Antibody mutations at a strand-and-loop surface of a CooT family protein

The antibody Fv in this study covered a patch of strands and an adjoining loop on a CooT family nickel-binding protein from a Pseudomonadota bacterium. The strands offered mostly polar side chains, while the loop presented two phenylalanines, two acidic residues and a proline in a row.

Target sequence: MCQMSVVVEDEGVETMIMENVTHLQVSGTTIEVSAFFEDPRAVEGVFIQAIDFLGGKVILKKVRADSEILP

Starting Fv: VH: QVQLVQSGAEVKKPGASVKVSCKASGYTFTKHLMHWVRQAPGQGLEWMGYIYTYNGETEYNQKFKDRVTMTRDTSTSTVYMELSSLRSEDTAVYYCARKGGDSIALAYWGQGTLVTVSS VL: DVVMTQSPLSLPVTLGQPASISCRSSQSLVDSNGDTNLHWFQQRPGQSPRRLIYKVSNRSSGVPDRFSGSGSGTDFTLKISRVEAEDVGVYYCSQISERTMTFGGGTKVEIK

Here is the predicted structure of the unmutated complex.
Amino acid sequence: MCQMSVVVEDEGVETMIMENVTHLQVSGTTIEVSAFFEDPRAVEGVFIQAIDFLGGKVILKKVRADSEILP
Amino acid sequence: QVQLVQSGAEVKKPGASVKVSCKASGYTFTKHLMHWVRQAPGQGLEWMGYIYTYNGETEYNQKFKDRVTMTRDTSTSTVYMELSSLRSEDTAVYYCARKGGDSIALAYWGQGTLVTVSS
Amino acid sequence: DVVMTQSPLSLPVTLGQPASISCRSSQSLVDSNGDTNLHWFQQRPGQSPRRLIYKVSNRSSGVPDRFSGSGSGTDFTLKISRVEAEDVGVYYCSQISERTMTFGGGTKVEIK
Repeated sequence: MCQMSVVVEDEGVETMIMENVTHLQVSGTTIEVSAFFEDPRAVEGVFIQAIDFLGGKVILKKVRADSEILP
Repeated sequence: QVQLVQSGAEVKKPGASVKVSCKASGYTFTKHLMHWVRQAPGQGLEWMGYIYTYNGETEYNQKFKDRVTMTRDTSTSTVYMELSSLRSEDTAVYYCARKGGDSIALAYWGQGTLVTVSS
Repeated sequence: DVVMTQSPLSLPVTLGQPASISCRSSQSLVDSNGDTNLHWFQQRPGQSPRRLIYKVSNRSSGVPDRFSGSGSGTDFTLKISRVEAEDVGVYYCSQISERTMTFGGGTKVEIK
């Protein structure tokens, strides 16, 4: 059984979204995750930064355009 | 209020299929998975599986996996359970049910649909 | 698969007297979060099941405090401190683990 966690990393801080994730679906900048018997959670405004298969972690990062918008 | 309203009773012959519906209201349909549980007359409860309503992914009890199909229609907030190759022992009341926010235990139940399989 | 064993199968009780229903699992029901997913349901005659107790001992909203759950590991008990006429019905324990949900065989509570 693969024990995958999904976290959001924002400015060096990781926030746990879900443990024991069994399904992850990408729809644009929205990522939906679910686990056995648990309702799904949607995380908006993110993308997959990294998947650590040995560590069992998917790292999501917020979509930011600050550097592209600077005057 | 969460409400789960199921389709009416069905009488089927052995070998046929039956499709039971469960219309949900009182909550955001796509945010919650839906279970099906059946109960033969005078018997206990038997979990059949669940469906994620947002994407249609399912988890079935192995006993039924070759004969059960769960689907949903997000436009009508309705979940369907279809059981094929019916046998007399499939005579039962079929329930849809949803977990509460406080645990994964089933907190909301439909009124049940009696399916009778007889020759 | 986890096997859930309930006893007794039938429990005739005099009104106002206590009732005790046992449920045993073939393995520990503690999940990776430390929760014990052992739940109790009541089914009154002619009605759909109703959740009474979730995670061993937590009463659902609207459930009278004469109902209590206890236990740990593999042995669990539902108690009704003073049985009332409305408590007639069949009581089921259930477990949820990994990829399956299973129910005990039921205990029919009836008035003598």

All structures and binding outcomes described here were predicted by computation, and none came from an experiment. The prefixes H: and L: mark the antibody's heavy and light chains, and target residues have no prefix. Numbering runs sequentially along each chain and follows no antibody scheme. Each variant was built on the current lead, the best design up to that point.

Variant 1. Introduced into the starting design, H:E57I and H:K99Y produced a predicted gain in binding. In CDR-H2, isoleucine lay against H23 as the glutamate had. In CDR-H3, the lysine had touched E38 and formed a salt bridge with D39, whereas tyrosine rested on F37 and hydrogen-bonded to its backbone. H:Y54 also gained a hydrogen bond to S34, and H:I104 drew back from F37. This comparison could not divide the credit, and both mutations were carried forward.

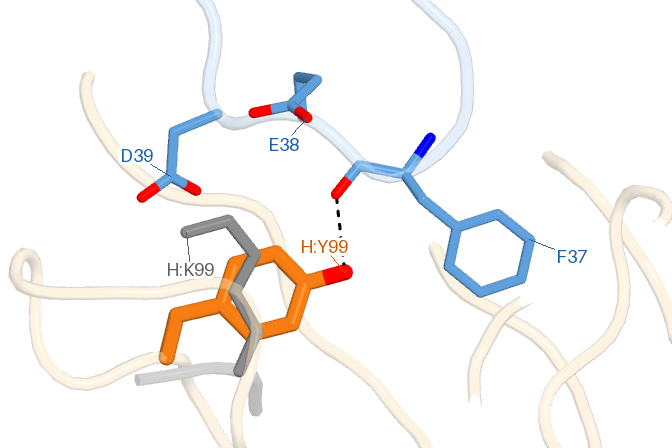
H:K99Y beside F37, E38 and D39, with the old side chain in gray, the new one in orange and target residues in blue. Throughout, dashed lines are the polar contacts of just the one model drawn; the text follows the consensus of the predictions, so the two can differ.

Variant 2. The affinity of the H:L33Y and H:Y54F variant was estimated to be far lower than that of the current lead. H:L33 in CDR-H1 had fitted against F37 and E38 and made a backbone hydrogen bond with D39. H:Y54 in CDR-H2 had contacted E32 and P40 while bonding to S34. No reliable bound structure emerged. A tyrosine at H:33 may have crowded the target loop, but neither mutation was tested alone.

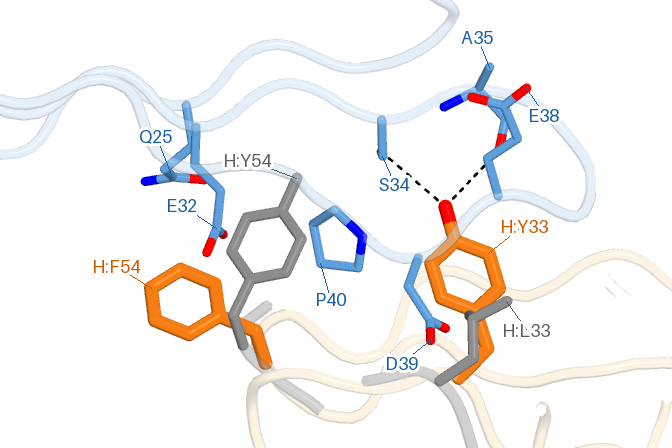
H:L33Y and H:Y54F, with target residues including E32, S34, E38, D39 and P40.

Variant 3. Pairing H:Y99L with L:I96D was likely a large setback. Both H:Y99 and L:I96, in CDR-L3, had pressed against F37, and the variant could not be placed on the target with confidence. Leucine cannot supply the tyrosine's hydrogen bond, and aspartate would put a charge beside a nonpolar ring, so either could have been responsible.

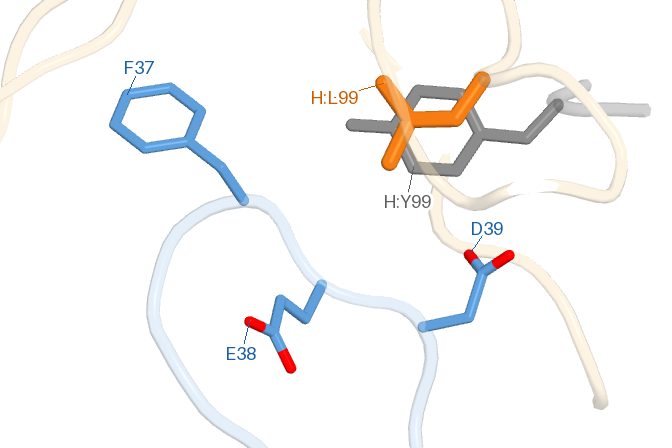
H:Y99L shown with F37, E38 and D39.

Variant 4. With H:Y99V applied, predicted binding was reduced. Valine only grazed D39 and replaced neither the tyrosine's packing against F37 nor its hydrogen bond. H:I104 regained contact with F37, but this did not make up the loss. The short side chain probably lacked the reach this position needed.

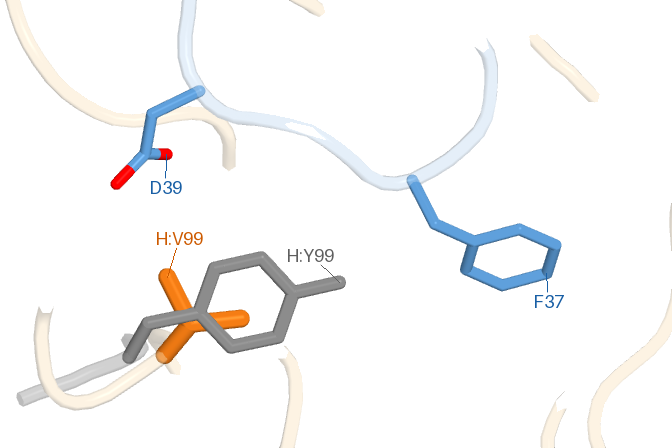
H:Y99V shown with F37 and D39.

Variant 5. H:K31W and H:Y54F left the antibody's modelled hold on the target much looser. At H:31 in CDR-H1, tryptophan merely brushed D39 and P40, as lysine had. Phenylalanine at H:54 lay against E32, S34 and P40 but lacked the hydrogen bond to S34. Removing a positive charge near an acidic surface may have mattered, though these modest contact changes did not explain so large a drop.

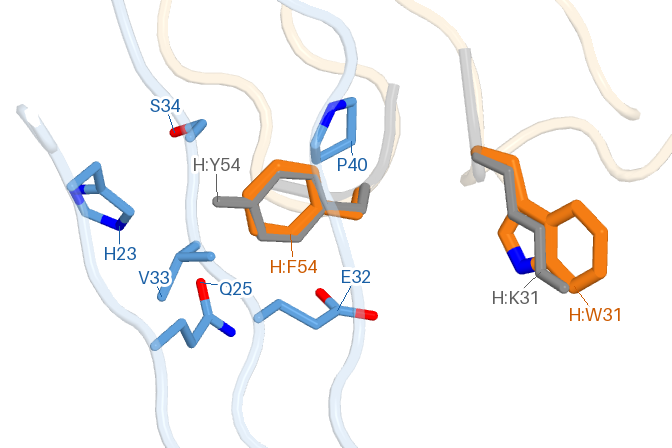
H:K31W and H:Y54F, with target residues including E32, S34 and P40.

Variant 6. The antibody was next modified by H:I104K, and its computed affinity rose. This CDR-H3 isoleucine had been at the fringe of F37 and E38. Lysine settled against both and formed a salt bridge with E38. Its hydrocarbon stem and charged tip plausibly suited a spot where a ring adjoined an acid. The mutation joined the current lead.

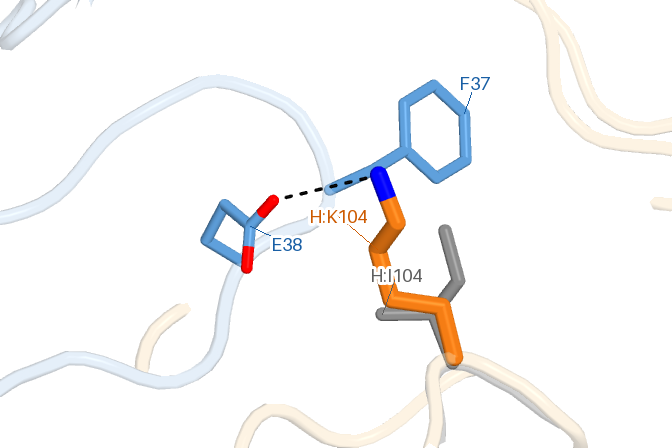
H:I104K beside F37 and E38.

Variant 7. Introduced together, H:Y54S and L:R99M produced no net change in predicted binding. Serine traded the tyrosine's packing and its bond to S34 for a hydrogen bond to E32. In CDR-L3, methionine lay against F36 as arginine had, suggesting that this contact depended more on a long side chain than on charge. Opposing effects could also have cancelled, and neither mutation was kept.

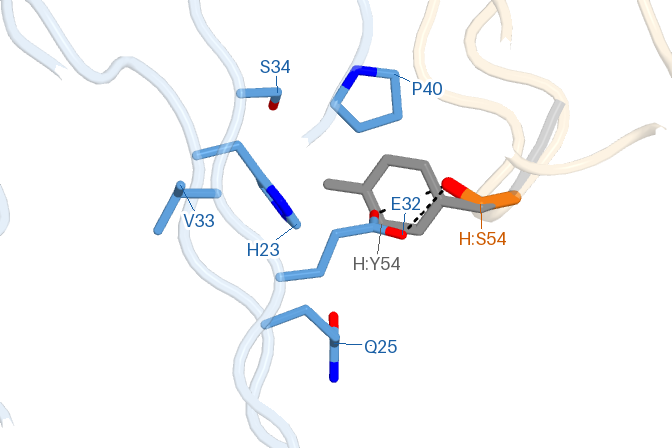
H:Y54S, with target residues including E32, S34 and P40.

Variant 8. The affinity of the H:E59G and L:R99V variant was estimated to be far below that of the current lead. H:E59 in CDR-H2 and L:R99 had both rested against F36, and the variant yielded no trustworthy binding geometry. Shortening both may have uncovered that ring, although glycine could also have loosened CDR-H2.

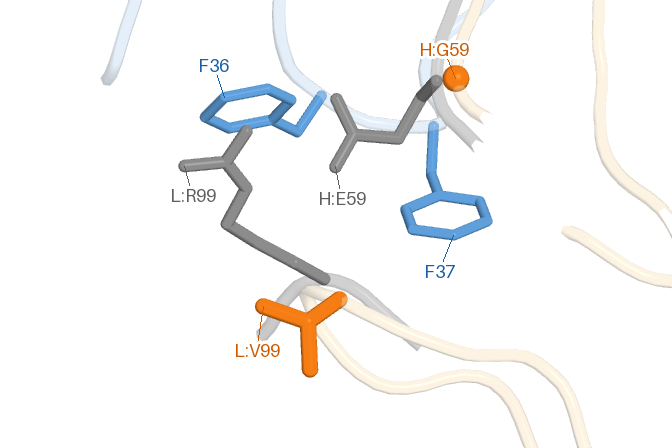
H:E59G and L:R99V shown with F36 and F37.

Variant 9. H:Y50N, in CDR-H2, was likely a severe setback. Asparagine still touched F37 but lost the tyrosine's hydrogen bond to its backbone. Nearby, H:Y52 picked up a bond to that backbone while losing its bond to the E38 backbone and its packing against S34 and P40. H:L33 gained packing against D39. The tyrosine at H:50 thus appeared both to anchor F37 and to help position its neighbours.

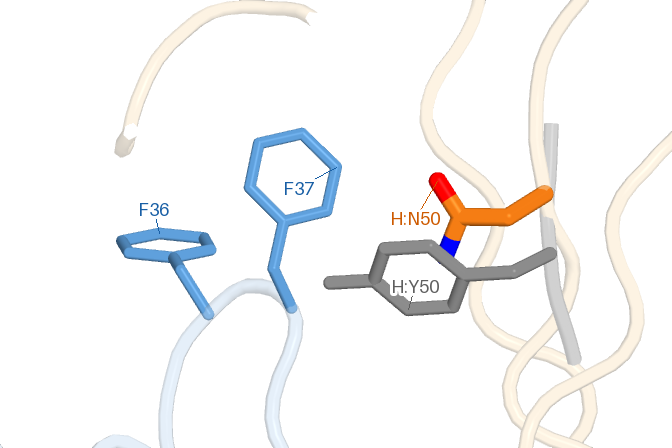
H:Y50N beside F36 and F37.

Variant 10. With H:Y52D applied in CDR-H2, binding was predicted to be enhanced. Tyrosine had lain against S34 and P40 and bonded to the backbones of A35 and E38. Aspartate kept the P40 contact and hydrogen-bonded to S34, though it sat near the like charge of E32. H:N55 gained a hydrogen bond to E32, H:L33 reached P40, and H:Y54 reached A42 while losing its bond to S34. A closer overall fit may have outweighed the repulsion, and this variant became the current lead.

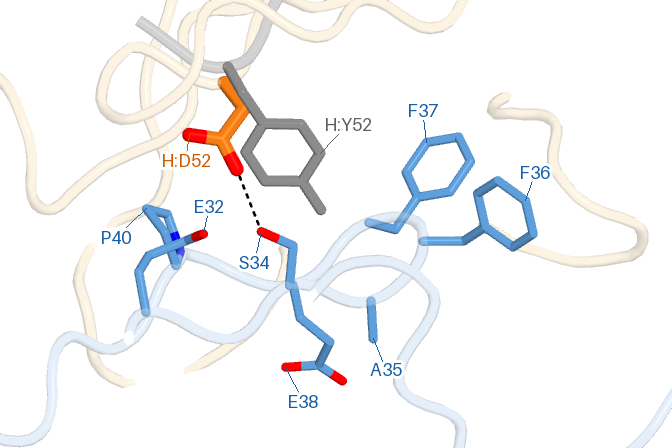
H:Y52D, with target residues including E32, S34, A35, E38 and P40.

Variant 11. L:I96E left the computed hold on the target far looser. Isoleucine had provided a nonpolar surface for F37, and with glutamate the bound arrangement was uncertain. The probable cause was the cost of burying a carboxylate against the ring, which would also fit the aspartate in variant 3.

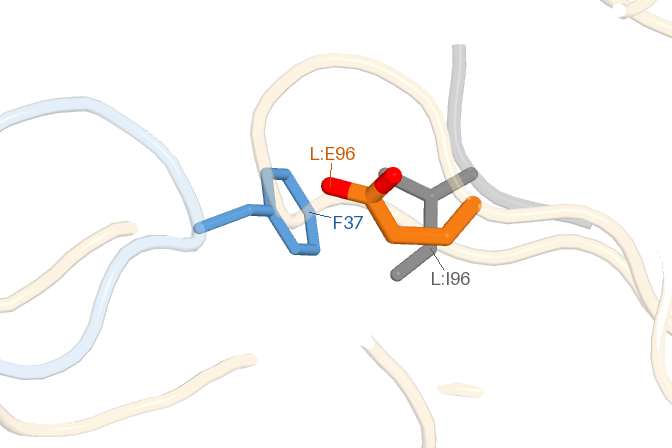
L:I96E beside F37, with the variant laid onto the earlier design's pose.

Variant 12. H:Y99K restored the starting residue, and predicted affinity fell. Lysine recovered its salt bridge with D39 but gave up the packing and hydrogen bond at F37. Together with variant 4, this suggested that engaging F37 was the more valuable role for this position, so the tyrosine stayed.

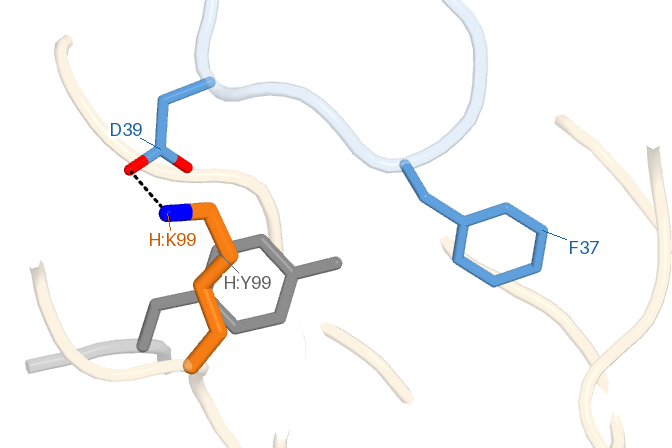
H:Y99K shown with F37 and D39.

Variant 13. Placed in the current lead, H:Y54P produced essentially no change in computed binding. Proline retained the contact with P40 but not those with E32 and A42. H:N55 lost its bond to E32, while H:D52 no longer sat close to that acid. Relief of the repulsion may have offset the lost contacts. The mutation was not adopted.

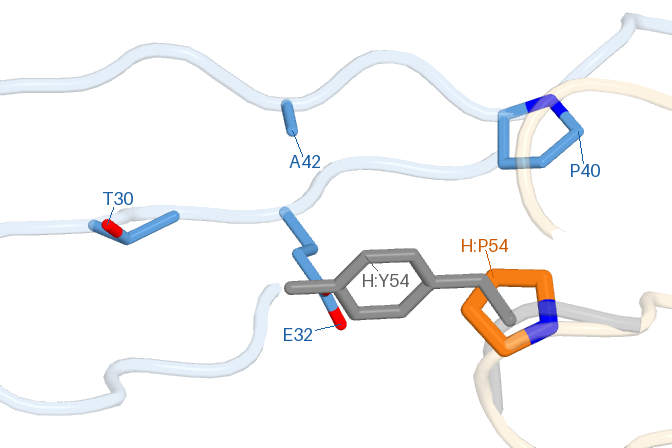
H:Y54P shown with T30, E32, P40 and A42.

Variant 14. The affinity of the H:Y54I and H:K104R variant was estimated to be close to that of the current lead. Isoleucine touched E32 and P40 but not A42. Arginine preserved the F37 contact and the E38 salt bridge, with less packing against E38. Both the H:D52 repulsion and the H:N55 bond at E32 again disappeared, and L:M101 lost contact with F37. The essential interactions seemed to survive, but the lead stayed unchanged.

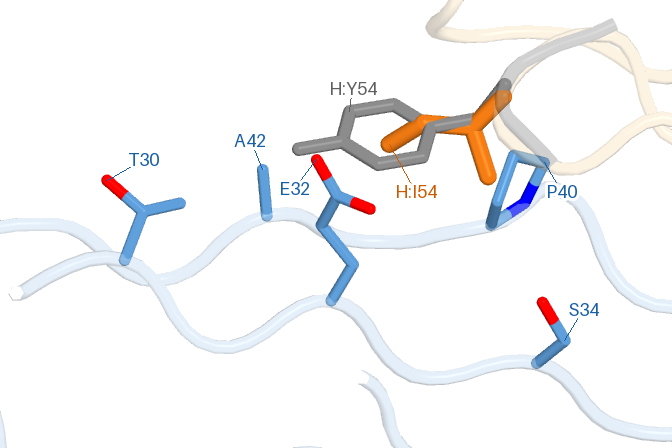
H:Y54I shown with T30, E32, S34, P40 and A42.

Variant 15. L:D35N, in CDR-L1, was likely a wash. Neither aspartate nor asparagine made a lasting contact with the target, which probably explained why removing the charge mattered so little. It was not carried forward.

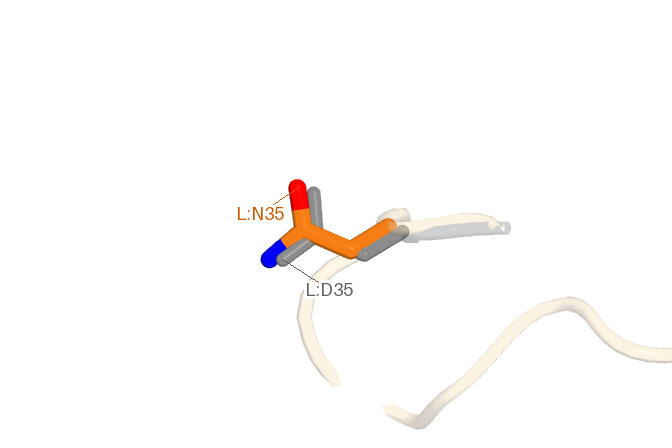
L:D35N, with no target residue near enough to be drawn.

The best design overall was variant 10, which carried H:Y52D, H:E57I, H:K99Y and H:I104K. It was predicted to bind far better than the starting Fv, and its interface was modelled with confidence.

Final Fv: VH: QVQLVQSGAEVKKPGASVKVSCKASGYTFTKHLMHWVRQAPGQGLEWMGYIDTYNGITEYNQKFKDRVTMTRDTSTSTVYMELSSLRSEDTAVYYCARYGGDSKALAYWGQGTLVTVSS VL: DVVMTQSPLSLPVTLGQPASISCRSSQSLVDSNGDTNLHWFQQRPGQSPRRLIYKVSNRSSGVPDRFSGSGSGTDFTLKISRVEAEDVGVYYCSQISERTMTFGGGTKVEIK

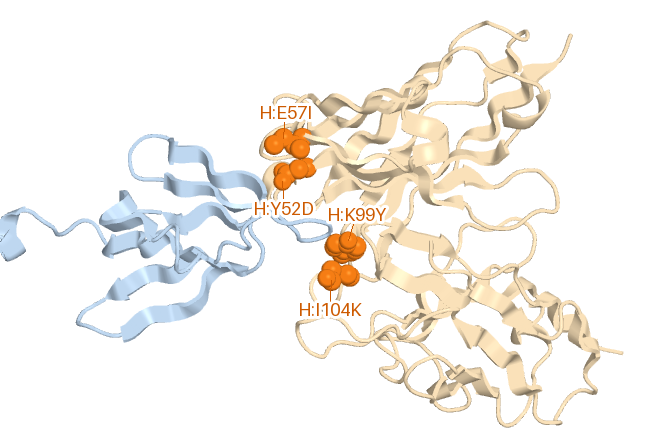
The whole final complex, with the target in pale blue, the antibody in pale orange and the side chains that differ from the start as orange spheres.

Above all, the predictions favored enclosing F37. H:L33, H:H35, H:W47, L:I96 and L:M101 surrounded it, while tyrosines at H:50 and H:99 both packed against it and bonded to its backbone. They also favored long side chains at H:59 and L:99 beside F36, a long, positively charged residue at H:104 for E38, and the small, polar aspartate at H:52 facing S34. H:H32 and H:L33 held D39, and H:I57 covered H23, though its separate benefit was never established. H:54 accepted several kinds of side chain, but both pairs containing phenylalanine there fared badly. The changes to avoid, on these predictions, were an acid at L:96, loss of the tyrosine at H:50 or H:99, and shortening both partners of F36 at once.